# Antibody Fv variants against an Aerococcus urinaeequi TIM barrel protein

Target, a TIM barrel protein from Aerococcus urinaeequi: MIGSCSVTFRDDSVDYIIDLAKEAGIQAIEWSSDNHLPKNDIAQAENVAQLMQEAGLTTSSYGTYYKLGSFDDFEPFIQIAQIVDASIIRVWAGEEGSADVDGEYREDIIEDANRIGKMASEANLSIALEYHMDTLTDTPASAQQLTQEITAPNAYL

Starting Fv, each chain numbered sequentially: VH: QVQLVQSGAEVKKPGSSVKVSCKASGYTFTSPYMSWVRQAPGQGLEYLGYINTNYGDTNYNEKFKGRVTITADKSTSTAYMELSSLRSEDTAVYYCARRIREEGTINFEHVWGQGTMVTVSS VL: DVVMTQSPLSLPVTLGQPASISCRSSQSFSDKKAKYNFNWFQQRPGQSPRRLIYKGSNRESGVPDRFSGSGSGTDFTLKISRVEAEDVGVYYCMQRHKGQKTFGQGTKLEIK

Predicted starting complex, target first:
């Protein structure tokens, strides 16, 4: 399955991105919470889902800026993912690089991952951790260690 | 039912050492981190350090580096804080504290020991 | 060296009235990192301290909703909307940075 990420086209409309995907032979799109699929915007999510269905395209994942360790309300992201039929919600492993944190910070990231992993599992969703600088996935070693420390089976890289 | 029970009060001479114990009981597995904080009479709280009781990693307040040693014994669920080269300004109540989380919640509470009074006098 | 400066240090309050305690950190973080690492503690007379607020504004389990935390950057505030007799004690701010935990001097709240 060939896919594309909507953040590449953040200033473009949903319609335009879908048309580009069809022309390029792309079968799947990751939609971003910051641009095209805001959390709590049910009407927009229903619009995107309808346009994707009409185009014969699949939503591969829901890319969010949820930061592990925040312990924020995760349910709005689950709701959007369900509406657009995404099976994966992508999140960030905190807001500080692995060399800049302590064990208690790392534990908060792990515990929030286990919490949202349980919530997502109840909705038949998986959690994917974004590789990124200034997070606990900023090095391969730290990312691999974090995966071993997280106990939710549906949370991975 | 979560409890951290500390060893009893101690009176020490300047230049000696003290080792305070903190035994955990009565709870479901939670955070492996155990912290130590002290409070001089009539004064505020001062952080000493922590240990990860699973791996033995420690972190110490730089003010106490070289004088404080924090250890743990997983088989007895007990952490220890040792302070050496004692001075009169080390007279304080010493507390252990640990994070407690219930599975499936986003809130957790630090549990504190009852405190151990250490008096340093000649 | 991180210094946490509380104001006021002594806070006499009439029952049922609001109270506000300020804390300033000498260590500058981004607003999110500063708030993430910021906590408030309460120590009632003769008791061990307990955490009231974590991550700048989140109430610990069992803490009444009359307590609220706010702030960002270097400046944080604890508010009590209506002071009750059980609120007497000393309040400490605390911020952590790479495992180091620094407490403020404490604010003694008393009933007038």

All structures and binding outcomes here are computed predictions, not measurements.

## Heavy Ser31Phe/Tyr33Arg

Heavy Ser31 hydrogen-bonds to target Glu107, and heavy Tyr33 rests against target Gly103. Think of Ser31Phe/Tyr33Arg as a major downgrade to predicted binding. The mutant cannot be placed reliably, so contacts cannot explain the drop. The parent sequence stays.

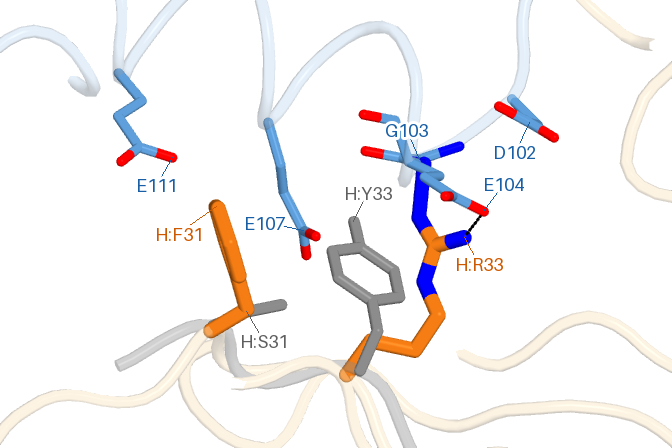
Heavy Ser31Phe/Tyr33Arg near target Gly103 and Glu107, with old side chains gray, new ones orange and target residues blue. In every panel, a dashed line is a polar contact in that particular model; some don't hold up in repeat predictions, and the text doesn't count them.

## Heavy Tyr33Thr/light Tyr36Ser

Heavy Tyr33 lies against target Gly103, while light Tyr36 touches target Gly69 and Tyr105 and hydrogen-bonds to Asp108. With both edits, interaction is predicted to be favoured, and this becomes the parent sequence.

Heavy Thr33 hydrogen-bonds to target Glu107 through backbone and side chain, whereas light Ser36 only grazes target Glu96. Heavy Pro32, Tyr50 and His110 also gain contacts. The heavy-chain gains may outweigh the lost light-chain ring, though neither edit is tested alone.

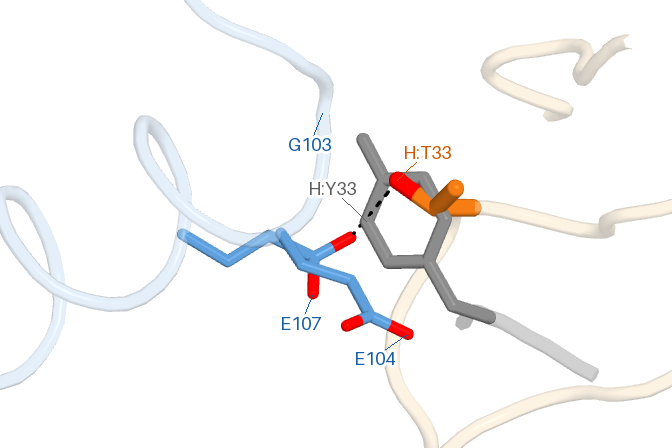
Heavy Tyr33Thr near target Gly103, Glu104 and Glu107.

## Heavy Ser31His/Asp57His

Heavy Ser31 still bonds to target Glu107, and heavy Asp57 brushes target Gln145. Incorporating both histidines is expected to reduce affinity sharply, so neither stays. No dependable pose emerges. Both mutants that enlarge heavy Ser31 fare badly, hinting at limited room, but each carries another edit.

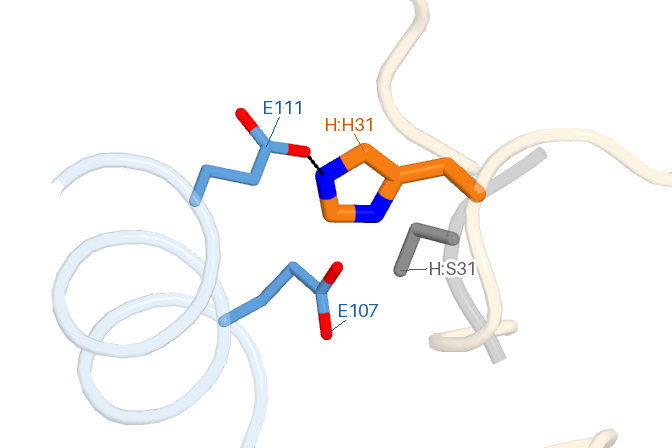
Heavy Ser31His near target Glu107 and Glu111.

## Heavy Asp57Thr/His110Ala

Heavy Asp57 hardly reaches target Gln145, while heavy His110 hydrogen-bonds to target Glu104. Bottom line on Asp57Thr/His110Ala: poorer predicted binding, and the parent sequence stands. Neither replacement holds a steady contact, so losing the histidine's bond is a plausible cost in this pose.

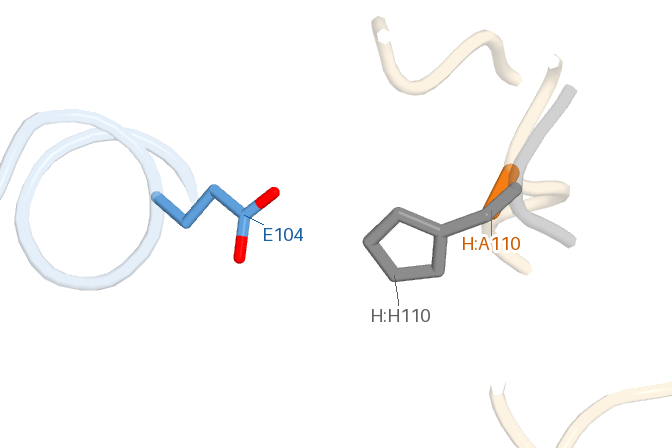
Heavy His110Ala near target Glu104.

## Light Ser36Tyr/Asn37Tyr

Light Ser36 skims target Glu96, to which light Asn37 hydrogen-bonds. For the double-tyrosine mutant, modelled binding improves, and both edits carry forward.

Light Tyr36 again meets target Tyr105 and bonds to Asp108. Light Tyr37 keeps the bond to target Glu96 and adds packing against Glu96 and Tyr105. The pose shifts: heavy Tyr50 loses its hold, while light Arg96 gains a salt bridge to target Glu104. Tyrosine probably suits this patch by supplying both a broad ring and a hydrogen-bond donor.

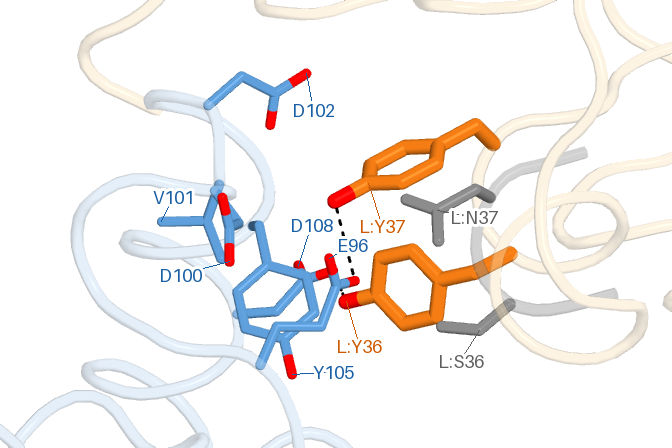
Light Ser36Tyr/Asn37Tyr near target Glu96, Tyr105 and Asp108.

## Light Arg96Ser/Gly99Ala

Light Arg96 forms salt bridges with target Asp102 and Glu104, and light Gly99 grazes that aspartate. The predicted interaction suffers heavily with these edits, and both are dropped. In a shifted pose, light Ser96 hydrogen-bonds to target Glu104 and light Ala99 contacts target Asp102. These neutral contacts apparently cannot replace a cation bridging two acids.

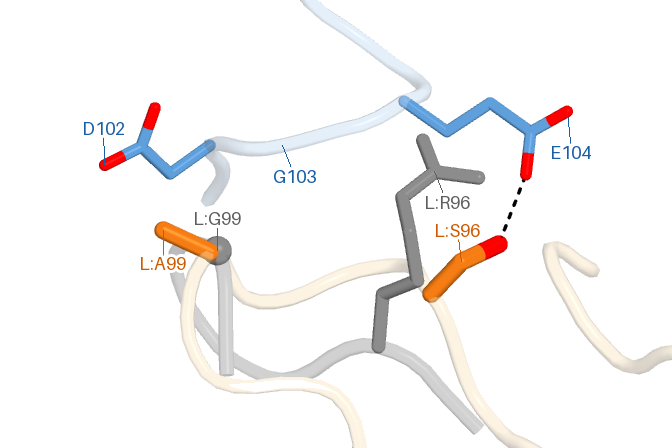
Light Arg96Ser/Gly99Ala near target Asp102 and Glu104, with the old binder overlaid on the new pose.

## Light Tyr36Phe/Gly99Ala

Light Tyr36 engages target Tyr105 and Asp108, while light Gly99 just reaches target Asp102. Consider this pair a downgrade to computed binding; the parent sequence stays. Light Phe36 has no stable contact, and light Ala99 only skims the target loop. Light Lys55 and Arg96 each lose a salt bridge. The missing hydroxyl may be what anchors the ring.

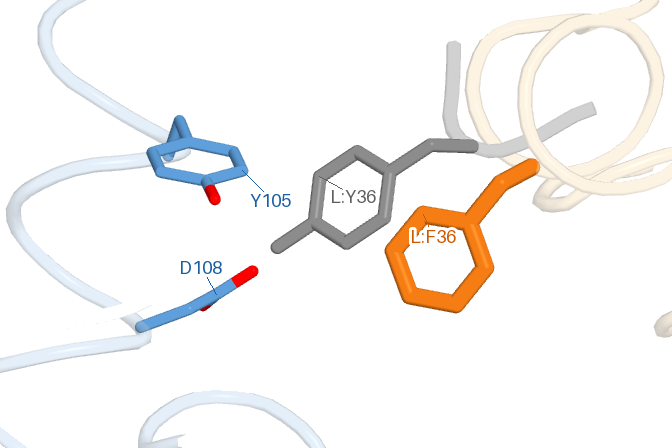
Light Tyr36Phe near target Tyr105 and Asp108.

## Heavy Thr33Tyr/light Tyr36Trp

Heavy Thr33 and light Tyr36 hydrogen-bond to target Glu107 and Asp108, respectively. In this mutant, interaction is predicted to be strongly disfavoured, so it is set aside. Heavy Tyr33 lies against target Gly103 and Glu107, and light Trp36 against target Gly69 and Tyr105. Both positions lose their hydrogen bonds, suggesting that bulk is a poor substitute.

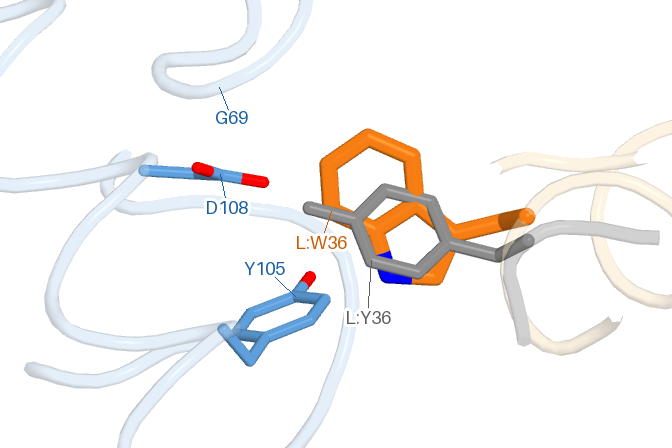
Light Tyr36Trp near target Gly69, Tyr105 and Asp108.

## Heavy Ile106Val/light Tyr36Met

Heavy Ile106 leans on target Arg115, and light Tyr36 holds target Tyr105 and Asp108. Incorporating these edits greatly reduces predicted affinity, and neither is kept. Heavy Val106 contacts target Phe71, while light Met36 scarcely reaches target Glu96 and Tyr105. Losing the tyrosine's contacts and the bridge from light Arg96 to target Glu104 probably contributes.

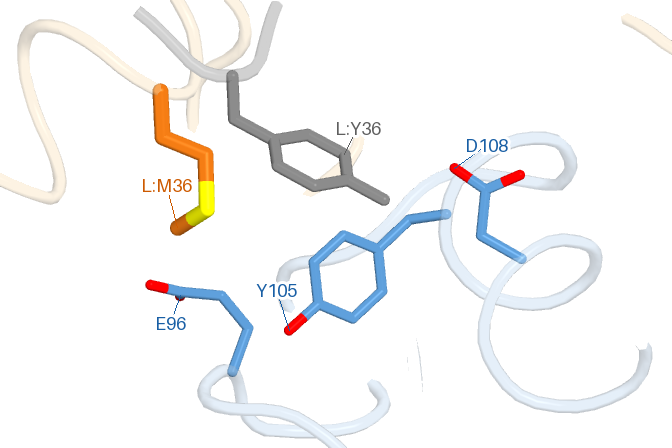
Light Tyr36Met near target Glu96, Tyr105 and Asp108.

## Heavy Tyr50Phe/light Tyr36Lys

Heavy Tyr50 only brushes target Gly103; light Tyr36 engages target Tyr105 and Asp108. The verdict on this pair: much poorer predicted binding, leaving the parent sequence unchanged.

Heavy Phe50 settles against target Asp102 and Gly103. Light Lys36 pairs with target Glu95, but light Lys32 loses that same partner and light Arg96 loses target Glu104. The added charge seems merely to displace an existing bridge.

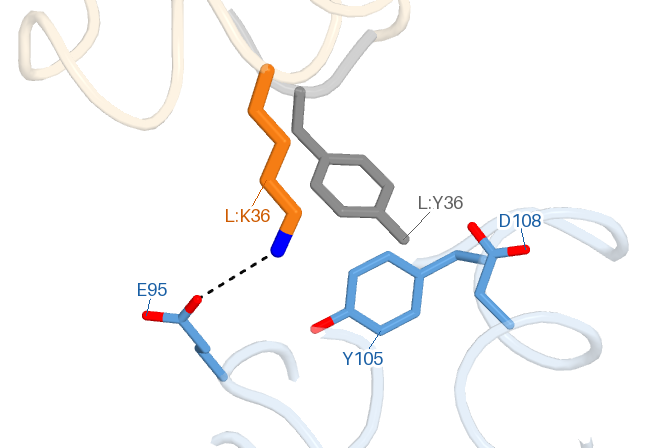
Light Tyr36Lys near target Glu95, Tyr105 and Asp108.

## Light Lys32Ser/Arg96Tyr

Light Lys32 pairs with target Glu95, and light Arg96 with target Asp102 and Glu104. The modelled interaction suffers severely, and the mutant is discarded. There is no trustworthy pose to inspect, but removing two cations facing acids is a likely cause.

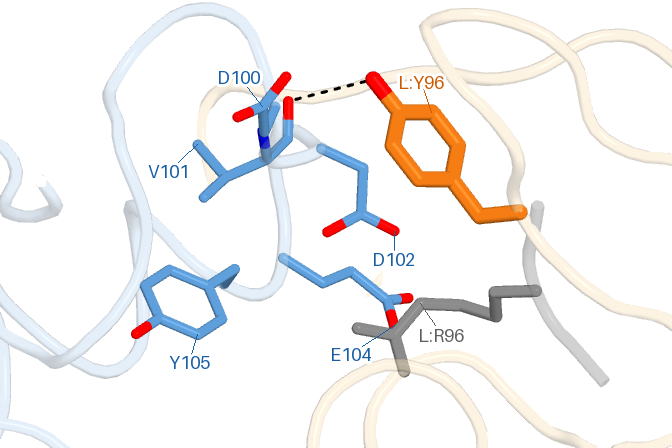
Light Arg96Tyr near target Asp102, Glu104 and Tyr105.

## Heavy Arg101Asn/light Arg96Val

Heavy Arg101 bridges to target Glu111, and light Arg96 to target Asp102 and Glu104. Think of this mutant as a predicted step down in binding, and not carried forward. Heavy Asn101 hydrogen-bonds to target Glu111, and light Val96 touches target Asp102. New hydrogen bonds from heavy Asn52 and Gly104 may partly offset the lost salt bridges.

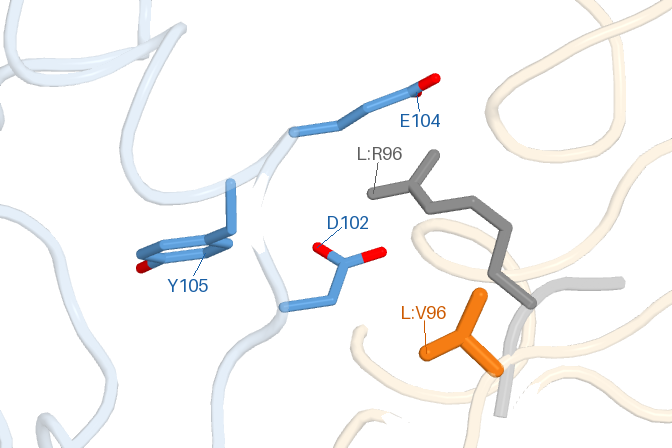
Light Arg96Val near target Asp102, Glu104 and Tyr105.

## Heavy Thr33Asp/His110Glu

Heavy Thr33 hydrogen-bonds to target Glu107, while heavy His110 now has no lasting contact. With both acids in place, interaction is predicted to be favoured, giving a new parent sequence.

Local contacts do not explain this: heavy Asp33 sits near the like-charged target Glu107, and heavy Glu110 has no steady target partner. The benefit may be indirect, since light Arg51 and Lys98 gain salt bridges to target Glu104 and Asp100, respectively.

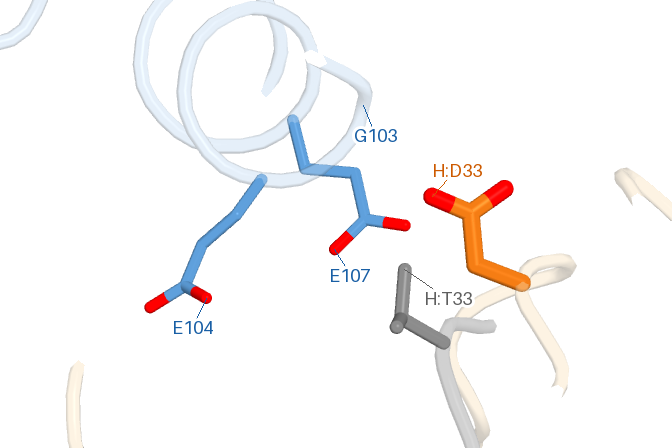
Heavy Thr33Asp near target Gly103, Glu104 and Glu107.

## Light Lys33Arg/Lys98His

Light Lys33 pairs with target Glu96, and light Lys98 with target Asp100. Incorporating these edits is expected to reduce affinity, so the parent sequence stays. Light Arg33 preserves its bridge, but light His98 barely reaches target Asp100. Histidine is mostly uncharged at neutral pH, making that lost bridge the likelier cost.

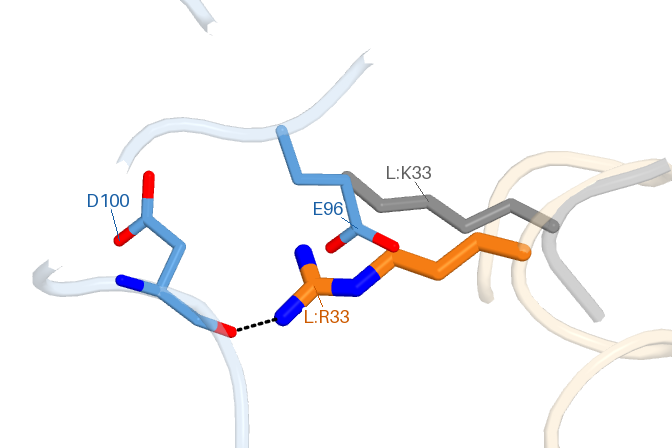
Light Lys33Arg near target Glu96 and Asp100.

## What the predictions favour

The best design carries heavy Tyr33Asp/His110Glu and light Asn37Tyr relative to the start. Its predicted binding is far better, and its interface is confidently modelled.

Final sequence: VH: QVQLVQSGAEVKKPGSSVKVSCKASGYTFTSPDMSWVRQAPGQGLEYLGYINTNYGDTNYNEKFKGRVTITADKSTSTAYMELSSLRSEDTAVYYCARRIREEGTINFEEVWGQGTMVTVSS VL: DVVMTQSPLSLPVTLGQPASISCRSSQSFSDKKAKYYFNWFQQRPGQSPRRLIYKGSNRESGVPDRFSGSGSGTDFTLKISRVEAEDVGVYYCMQRHKGQKTFGQGTKLEIK

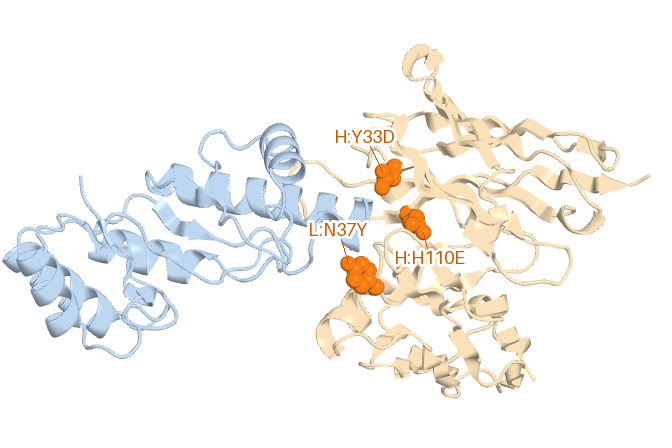
The final complex, with target pale blue, binder pale orange and side chains that differ from the start as orange spheres.

The predictions favour cations matched to this target's acids. On the light chain, Lys32, Lys33, Lys55 and Lys98 meet target Glu95, Glu96, Asp108 and Asp100, respectively. Light Arg96 spans target Asp102 and Glu104, sharing the latter with light framework Arg51. Heavy Arg99 bridges target Glu104 and Glu107, and heavy Arg101 takes target Glu111.

They also favour tyrosines at light 36 and 37, combining packing with hydrogen bonds, small heavy Ser31 and Pro32 beside target Glu107, and hydrophobic heavy Ile106 against target Phe71. Acids at heavy 33 and 110 are favoured together, for unclear reasons.

The models argue against enlarging heavy Ser31, neutralising the bridging cations, or replacing light Tyr36 once light Tyr37 is present. Because every mutant pairs two edits, these single-position preferences remain inferences.